Student: The target is an exo-alpha-sialidase from Actinomycetota, possibly just one domain of it: MVPEPPVLSLPRLVAAASSGSTVVAVLALRPPLAVSHDAGLTWRESGRGLPAGRAVAIADDDPDTILYAARNRLYLSRDGGRFWQAVAVELPEIEAVALIG

The starting antibody Fv, numbered sequentially along each chain, is: VH: EVQLQESGPSLVKPSQTLSLTCSVTGDSVTSNLWSWIRKFPGNKLEYMGYISSRGKTYYHPSLKSRISITRDTSKNQYYLQLNSVTTEDTATYYCASSMGEVWGAGTTVTVSS VL: DIVLTQSPATLSVTPGDSVSLSCRASQSIDMLLHWYQQKSHESPRLLIKYADSLESGIPSRFSGSGSGTDFTLSINSVETEDFGMYFCQQSFLLPPTFGGGTKLEIK

Computed backbone of the complex, before any changes:
């Protein structure tokens, strides 16, 4: 039997993604995001000004690049969830991180 | 706690290349996104660009033809190079973590003949 | 580029006064607006992220509000250490842009 991946124990968890030791969780709370850089041992809040959302992805080759889907808009962080921006047409490397959902 | 310190010349002649160093302590230059921001006389701030944790860069479109941001992981430093400067590049230059979470002390660079 | 217009350019007050500083965006930026303080001879300091989220270590007399195009930084009972420049910054689209600043000075 292949061991199951660790289960996140966060309040109101909606979705999660990981890349290396970086884990990003979408919560049905405000702020809607939590980020860990130690594989889920400690967490900090992220995205307090962002709307509630349902999906998140992390770039496979850059765990600081995070894409967050909320309502009718995509948001991008390039600094591990410290600052967020709306997705713009001038970010063609978003195809390289590709949302799965 | 992250600390940033700029270093480089305070005076550069027109048409020369401005080269600045940011020394990072309290974090690895490969563990964050690192920015250069400048403040002109008259308190106008301009975001110049960044280098990401994986070495990818972004440059302000108005600077793209003459700016370069690089890093040296062994020295835990990142660098600004601005080619072909004019007097309009006279400013205080800051390095900053992320888009502005922590700022260096700033270094004033005057471009004058 | 997204233009941020700060008003007033200068605000002269006595310590103990309560004040509000305005930042207006040329288009909607949702709540992706941040506030910085820069005192004389110091580097900028992040006060507020995302319009209303007070950064750790910032006194509770500072608060932020707004969304869309109109944003306000409020200081309840200004203290002598609060005099200096205040800037807003948007992170909605690249390049990030800053407002022209408001100078808070002693009357």
């Amino acid at each position: 039997m292949v061991p199951e991946p660790p289960v996140l124990s966060l309040p109101r968890l909606v979705a999660a993604a990981s890349s290396g030791s970086t884990v990003v969780a979408v919560l049905a709370l405000r702020p809607p995001l939590a980020v860990s850089h130690d594989a889920g041992l400690t967490w900090r809040e992220s995205g307090r000004g962002l709307p509630a959302g349902r999906a998140v992805a992390i770039a496979d080759d850059d765990p600081d690049t995070i894409l967050y889907a909320a309502r009718n808009r995509l948001y991008l962080s390039r600094d591990g969830g410290r600052f967020w921006q709306a997705v713009a047409v001038e970010l063609p490397e978003i195809e390289a991180v590709a949302l799965i959902g | 706690e992250v600390q940033l310190q700029e270093s480089g010349p305070s005076l550069v002649k027109p048409s020369q290349t401005l080269s600045l160093t940011c020394s990072v302590t309290g974090d690895s230059v490969t563990s964050n996104l690192w920015s250069w921001i400048r403040k002109f006389p008259g308190n106008k701030l301009e975001y110049m660009g960044y280098i990401s944790s994986r070495g990818k860069t972004y440059y302000h479109p108005s600077l793209k033809s003459r700016i370069s941001i690089t890093r040296d992981t062994s020295k835990n430093q990142y660098y600004l190079q601005l080619n072909s400067v004019t007097t309009e590049d006279t400013a205080t230059y800051y390095c900053a973590s992320s888009m502005g979470e922590v700022w260096g002390a700033g270094t004033t660079v005057t471009v004058s003949s | 580029d997204i233009v941020l217009t700060q008003s007033p350019a200068t605000l002269s007050v006595t310590p103990g006064d309560s004040v509000s500083l305005s930042c207006r965006a040329s288009q909607s930026i949702d709540m992706l607006l941040h506030w910085y303080q820069q005192k004389s001879h110091e580097s900028p300091r992040l006060l507020i992220k995302y319009a209303d989220s007070l950064e750790s270590g910032i006194p509770s007399r500072f608060s932020g509000s707004g969304s869309g195009t109109d944003f306000t930084l409020s200081i309840n009972s200004v203290e002598t250490e609060d005099f200096g420049m205040y800037f807003c910054q948007q992170s909605f689209l690249l390049p990030p842009t800053f407002g022209g600043g408001t100078k808070l000075e002693i009357k």

All structures and binding effects here are model predictions, and experiments might show something different.

Where does the VH S53→Y/VH M99→I variant stand relative to the starting design?

Tutor: Far behind it in predicted binding, so the start remains the running best. VH S53, in CDR-H2, hydrogen-bonds to target D62 and D64, and VH M99, in CDR-H3, rests against target F83. The variant has no reliable bound structure. Tyrosine may be too large beside those aspartates, but the two replacements cannot be judged separately.

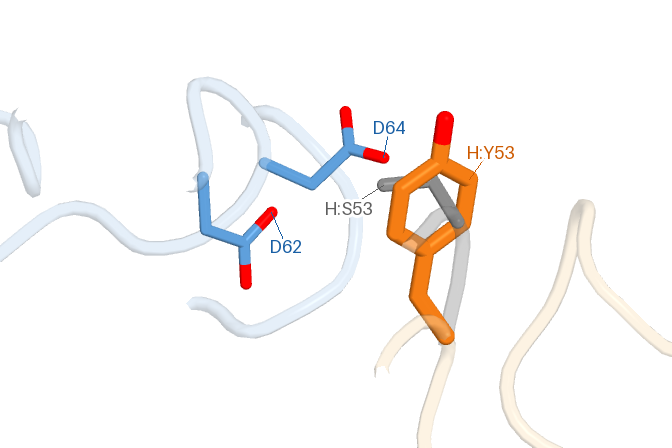
VH S53→Y is shown by target D62 and D64, with the old side chain gray, the new one orange and target residues blue. Throughout, dashed lines are the polar contacts of just the one model drawn; the text counts only contacts that most of the models share.

Student: Weaker or stronger: the binder with VH N32→G/VL S53→Q/VL L94→N?

Tutor: Neither, as modelled, so none is kept. VH G32 gains a backbone hydrogen bond to target D64, VL Q53 leans on target R48, and VL N94 hydrogen-bonds to target Q85 where leucine only packed. Meanwhile, VL D52 trades its salt bridge from target R30 to R48. New contacts need not add up to a gain.

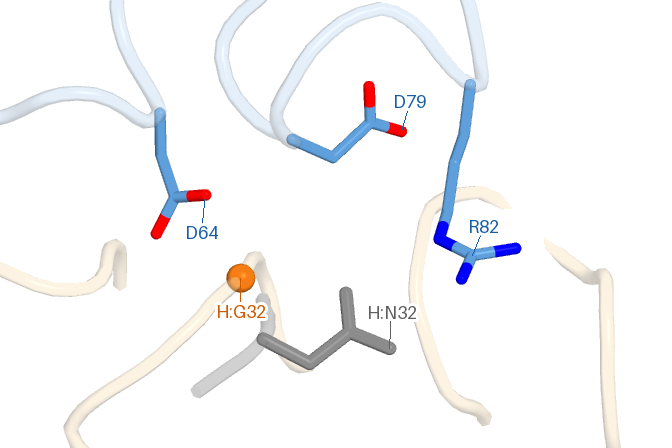
VH N32→G is shown with target D64, D79 and R82.

Student: What does VH M99→Y/VL Y50→E/VL S53→Q do to binding?

Tutor: It strengthens predicted binding, and all three enter the running best. VH Y99 keeps the contact with target F83, now with an aromatic ring. In CDR-L2, VL Y50 hydrogen-bonded to the backbone of target R82 and W84, whereas glutamate bonds to that of R48 and G49. VL Q53 packs on target R48, and VL D52 gains a salt bridge to it. A carboxylate plausibly suits this loop's backbone NH groups and nearby arginine, though the credit is shared.

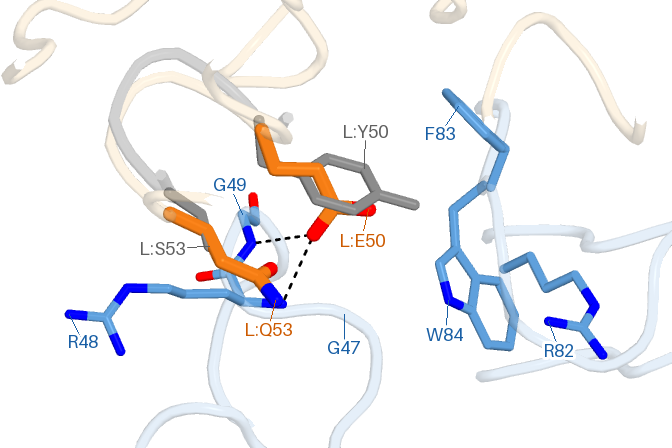
VL Y50→E/VL S53→Q is shown with target G47, R48, G49, R82, F83 and W84.

Student: Rate VH L33→P/VH R54→Q/VL F92→Y: helps, hurts, or neutral?

Tutor: Hurts badly, by prediction, with no dependable pose. In the running best, VH L33 lies against target R78 and D79, VH R54 meets target D61 and D62, and VL F92 packs on target R73 and A86. Proline may distort CDR-H1, and glutamine removes a positive charge beside acidic residues, but the cause is unresolved.

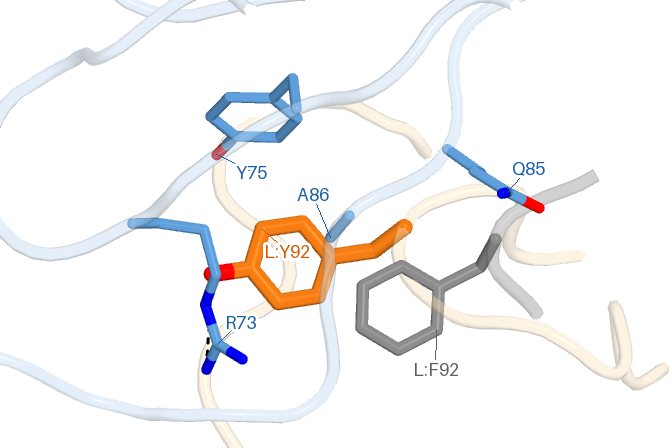
VL F92→Y is shown with target R73, Y75, Q85 and A86.

Student: Suppose someone swaps in VH Y99→I/VL D30→E/VL E50→Y. Is that an upgrade?

Tutor: No, a large predicted downgrade. VH I99 still touches target F83, and VL E30 keeps the salt bridge to target R73 and hydrogen bond to Y75. But VL Y50 gives up the backbone bonds to target R48 and G49 for one to R82. VH E101, VL H34 and VL K49 also lose contacts at target R82 or F83, suggesting a poorer fit around that loop.

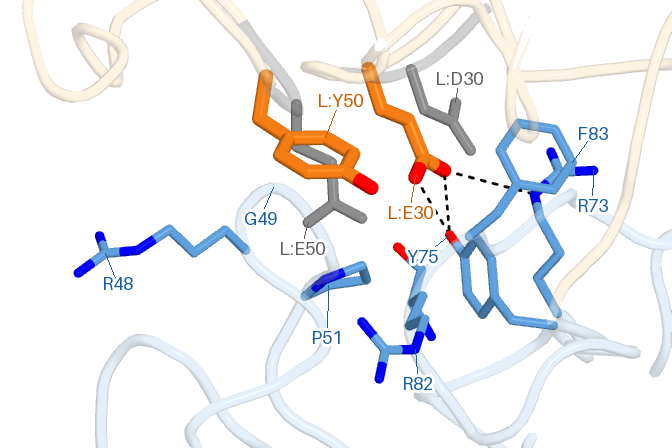
VL E50→Y/VL D30→E is shown with target R48, G49, R73, Y75, R82 and F83.

Student: Good or bad for binding: VH N32→K/VH L33→N?

Tutor: Very bad in the prediction, which finds no convincing complex. VH N32 only grazes target D79 and R82, while VH L33 packs on target R78 and D79. Lysine may be repelled by the arginines, and asparagine offers less nonpolar surface than leucine. Either could matter.

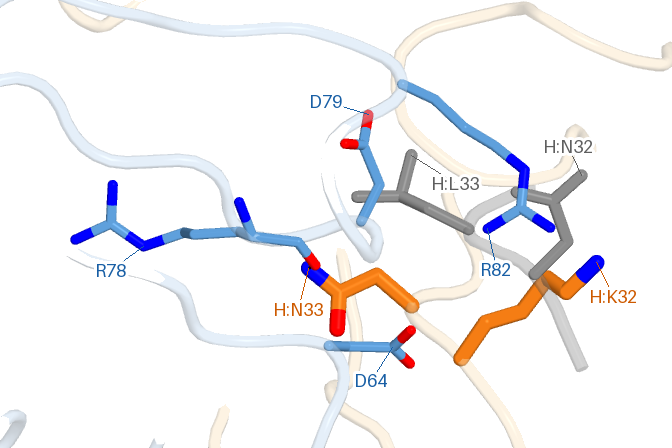
VH L33→N/VH N32→K is shown with target D64, R78, D79 and R82.

Student: Where does VH S31→K/VL L93→K stand relative to the running best?

Tutor: Ahead in predicted binding, so both lysines are carried forward. Each sits at the rim: VH 31 goes from brushing target D64 to brushing R82, and VL 93 from target A86 and A88 to Q85. Elsewhere, VL L32 gains packing on target A86, while VL D52 loses its bridge to target R48. These contacts do not explain the gain.

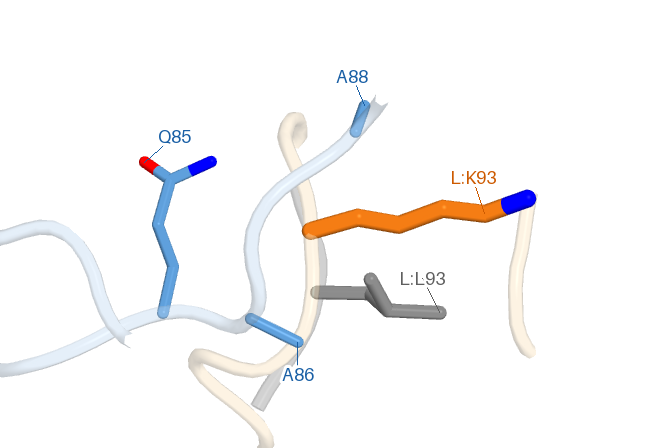
VL L93→K is shown with target Q85, A86 and A88.

Student: Weaker or stronger with VH G100→A/VL D30→S?

Tutor: Weaker, as computed, so the running best stays. VH 100 scarcely reaches target F83 either way. VL D30, in CDR-L1, forms a salt bridge with target R73 and a hydrogen bond with Y75, and the short, uncharged serine loses both. That is the likelier cause, although it is not isolated.

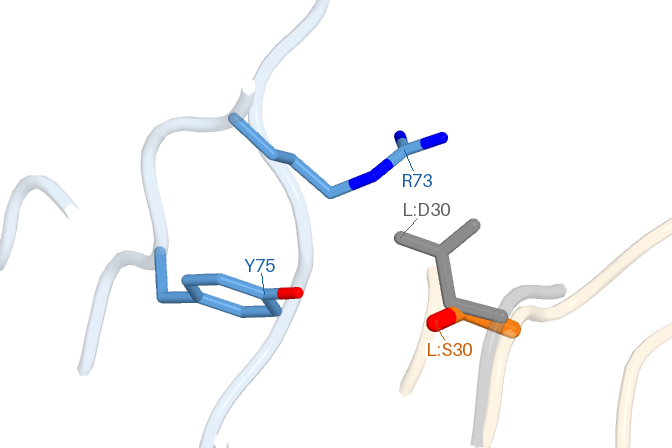
VL D30→S is shown with target R73 and Y75.

Student: What does VH S53→N/VL M31→F/VL E50→Y do to binding?

Tutor: It greatly weakens predicted binding, leaving no trustworthy pose. The replacements disturb VH S53's hydrogen bond to target D64, VL M31's packing on target Y75, and VL E50's hold on the backbone of target R48 and G49. All three are bulkier, so crowding is possible.

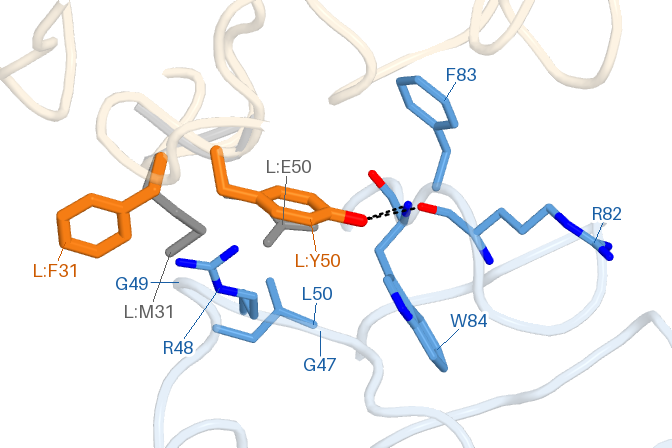
VL E50→Y/VL M31→F is shown with target G47, R48, G49, L50, R82, F83 and W84.

Student: Does VH Y50→E/VL S91→Y help, hurt, or neither?

Tutor: It hurts heavily in the model, and the antibody docks differently. VH Y50 had packed on target R78, and VL S91, in CDR-L3, had hydrogen-bonded to the backbone of target W84. Now VH E50 pairs with target R48, and VL Y91 meets target R48 and G49. Tyrosine may not fit serine's space, and a salt bridge in another pose evidently does not compensate.

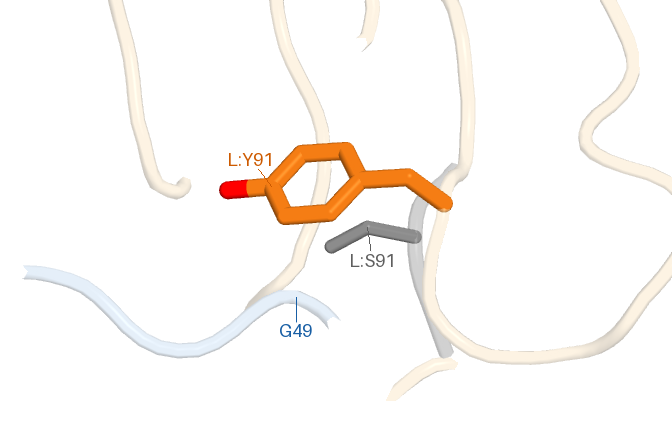
VL S91→Y is shown near target G49, with the old binder laid onto the new pose.

Student: Would VH Y99→M/VL D30→E/VL E50→Y be an upgrade?

Tutor: No, a steep predicted downgrade. VH M99 still packs on target F83, and VL E30 keeps its bonds to target R73 and Y75. VL Y50 again abandons the backbone bonds to target R48 and G49, and VL L32 loses packing on target Y75 and A86. Every variant restoring this tyrosine has fared much worse, which points to VL E50 as valuable, though it never changes alone.

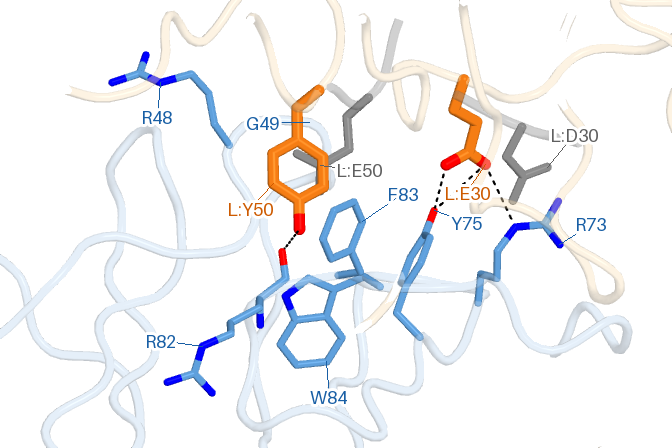
VL E50→Y/VL D30→E is shown with target R48, G49, R73, Y75, R82, F83 and W84.

Student: Good or bad: VH S98→Q/VL L32→M/VL K93→T?

Tutor: Very bad, as predicted, and the complex is too uncertain to read. VH S98 hydrogen-bonds to target D79 beside R82 and F83, and VL L32 nestles against target Y75, W84, Q85 and A86. Longer side chains may not fit these sites. VL K93 hardly reaches the target, making it a less obvious suspect.

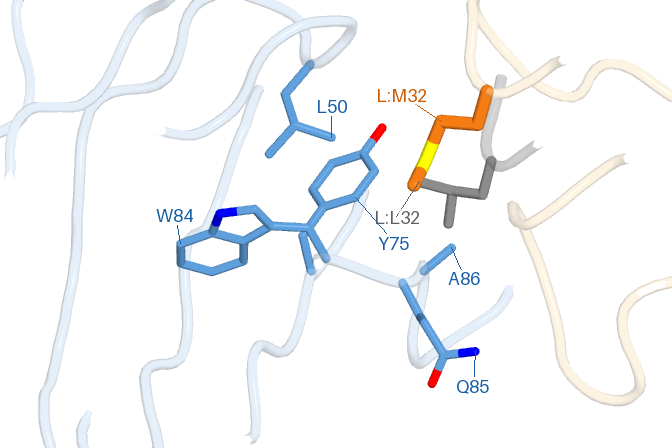
VL L32→M is shown with target L50, Y75, W84, Q85 and A86.

Student: Where does VH N32→G/VL L94→N stand against the running best?

Tutor: Ahead, by prediction, and both are kept. VH 32 exchanges packing on target R82 for a backbone hydrogen bond to D64, perhaps helped by glycine's flexibility. VL 94 exchanges packing on target R78 for an amide hydrogen bond to Q85. VH Y50 gains a hydrogen bond to target R78, and VH S53 shifts its bond from target D64 to D62. With VL S53→Q, this pair made no difference to the starting design, so its value seems to depend on context.

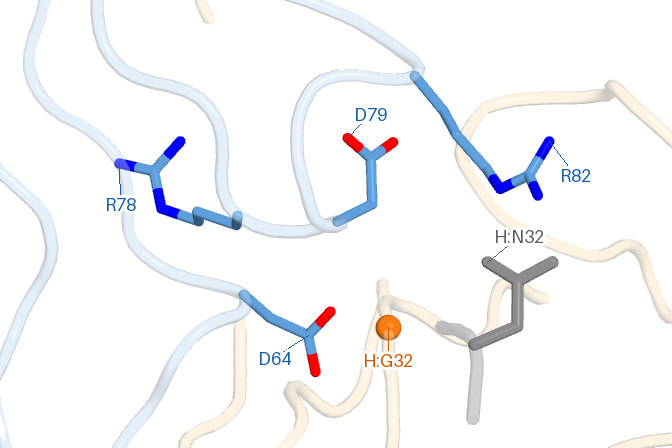
VH N32→G is shown with target D64, R78, D79 and R82.

Student: Weaker or stronger with VL D30→E/VL S91→T?

Tutor: Neither, in the prediction, so the running best stands. VL E30 retains the bonds to target R73 and Y75, and VL T91 those to target W84 and Q85. The carboxylate and hydroxyl both survive. This suggests that VL D30→E was not the main trouble in the earlier variants carrying it.

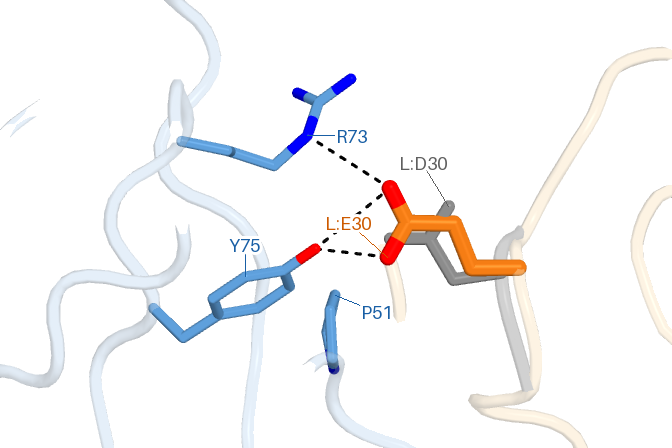
VL D30→E is shown with target P51, R73 and Y75.

Student: What does VH S52→T/VL S91→T do?

Tutor: Nothing notable; predicted binding holds steady, and neither is kept. VH 52 goes from no lasting contact to skimming target R78. VL T91 again preserves serine's hydrogen bonds, so there appears to be room for an extra methyl group.

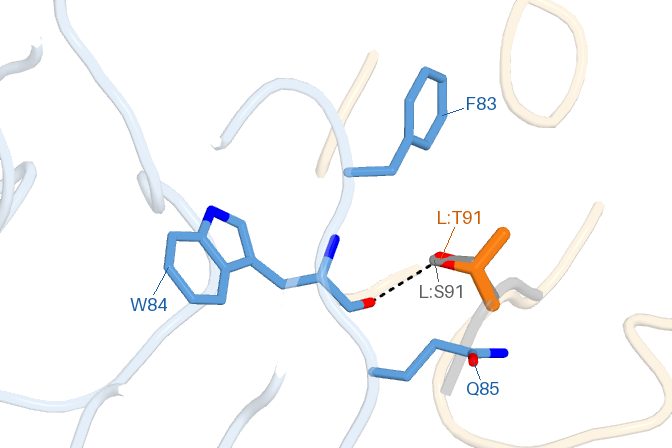
VL S91→T is shown with target F83, W84 and Q85.

Student: Rate VH Y99→S/VL H34→D: helps, hurts, or neutral?

Tutor: Hurts severely, as modelled, with no credible pose. VH Y99 and VL H34 both press against target F83, and the tyrosine also hydrogen-bonds to target Q85. Removing both rings probably leaves F83 poorly covered and puts a negative charge against its nonpolar surface.

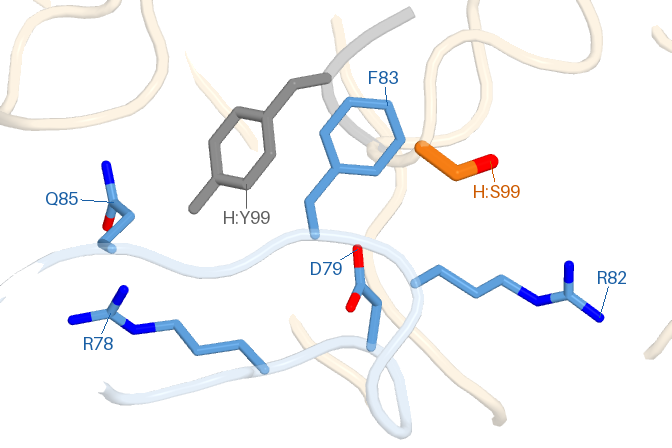
VH Y99→S is shown with target R78, D79, R82, F83 and Q85, with the variant laid onto the earlier design's pose.

Student: Suppose someone swaps in VH K56→S/VL S91→T. Is that an upgrade?

Tutor: No, more of a wash in predicted binding, so neither is adopted. VH 56 has no persistent target contact as lysine or serine, and VL T91 makes the same bonds to target W84 and Q85.

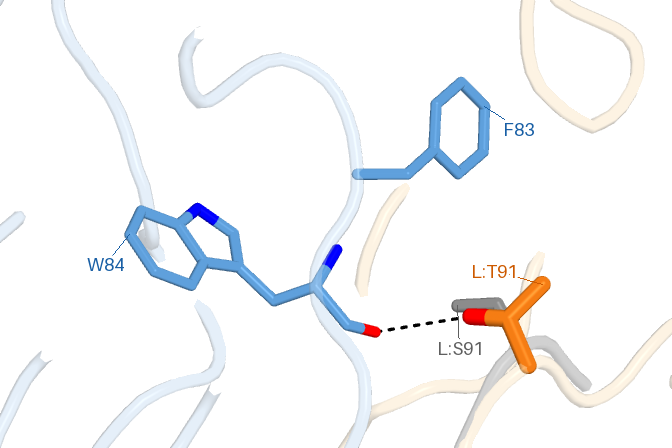
VL S91→T is shown with target F83 and W84.

Student: Which design comes out best overall?

Tutor: The one carrying VH S31→K/VH N32→G/VH M99→Y and VL Y50→E/VL S53→Q/VL L93→K/VL L94→N. It is predicted to bind far better than the start, with a confidently modelled interface: VH: EVQLQESGPSLVKPSQTLSLTCSVTGDSVTKGLWSWIRKFPGNKLEYMGYISSRGKTYYHPSLKSRISITRDTSKNQYYLQLNSVTTEDTATYYCASSYGEVWGAGTTVTVSS VL: DIVLTQSPATLSVTPGDSVSLSCRASQSIDMLLHWYQQKSHESPRLLIKEADQLESGIPSRFSGSGSGTDFTLSINSVETEDFGMYFCQQSFKNPPTFGGGTKLEIK

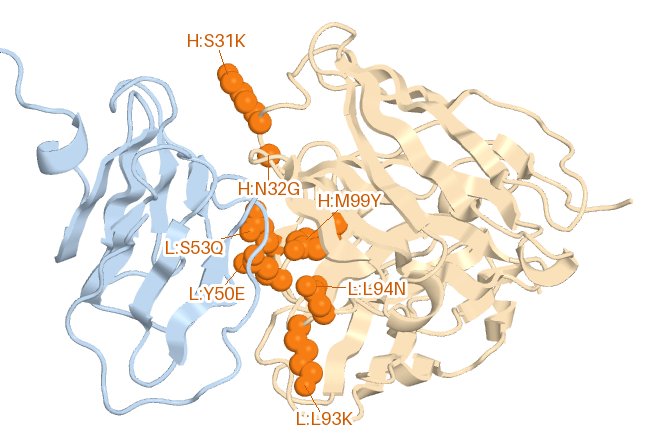
The final complex is shown with the target pale blue, the binder pale orange and the side chains that differ from the start as orange spheres.

Student: So what does this target want from a binder?

Tutor: The predictions favor enclosing target F83, with VH Y99 and VL H34 against it and VH E101 pairing with neighboring R82. They favor acidic side chains at VL 50 and VL 52 for target R30 and the R48–G49 loop, and aspartate or glutamate at VL 30 for target R73 and Y75.

The target's acidic D61, D62 and D64 are met by VH R54, a small VH S53 and the backbone of VH G32. Small hydroxyl side chains suit VH 98, by target D79, and VL 91, by target W84, while the amide of VL N94 suits target Q85. VH L33, VH Y50, VL L32 and VL F92 supply packing.

The predictions argue against restoring tyrosine at VL 50, removing the charge at VL 30, stripping the rings around target F83, replacing VH L33 with proline or asparagine, and putting large side chains in place of the contacting serines. Each warning comes from combined replacements, so the part played by any single position remains an inference.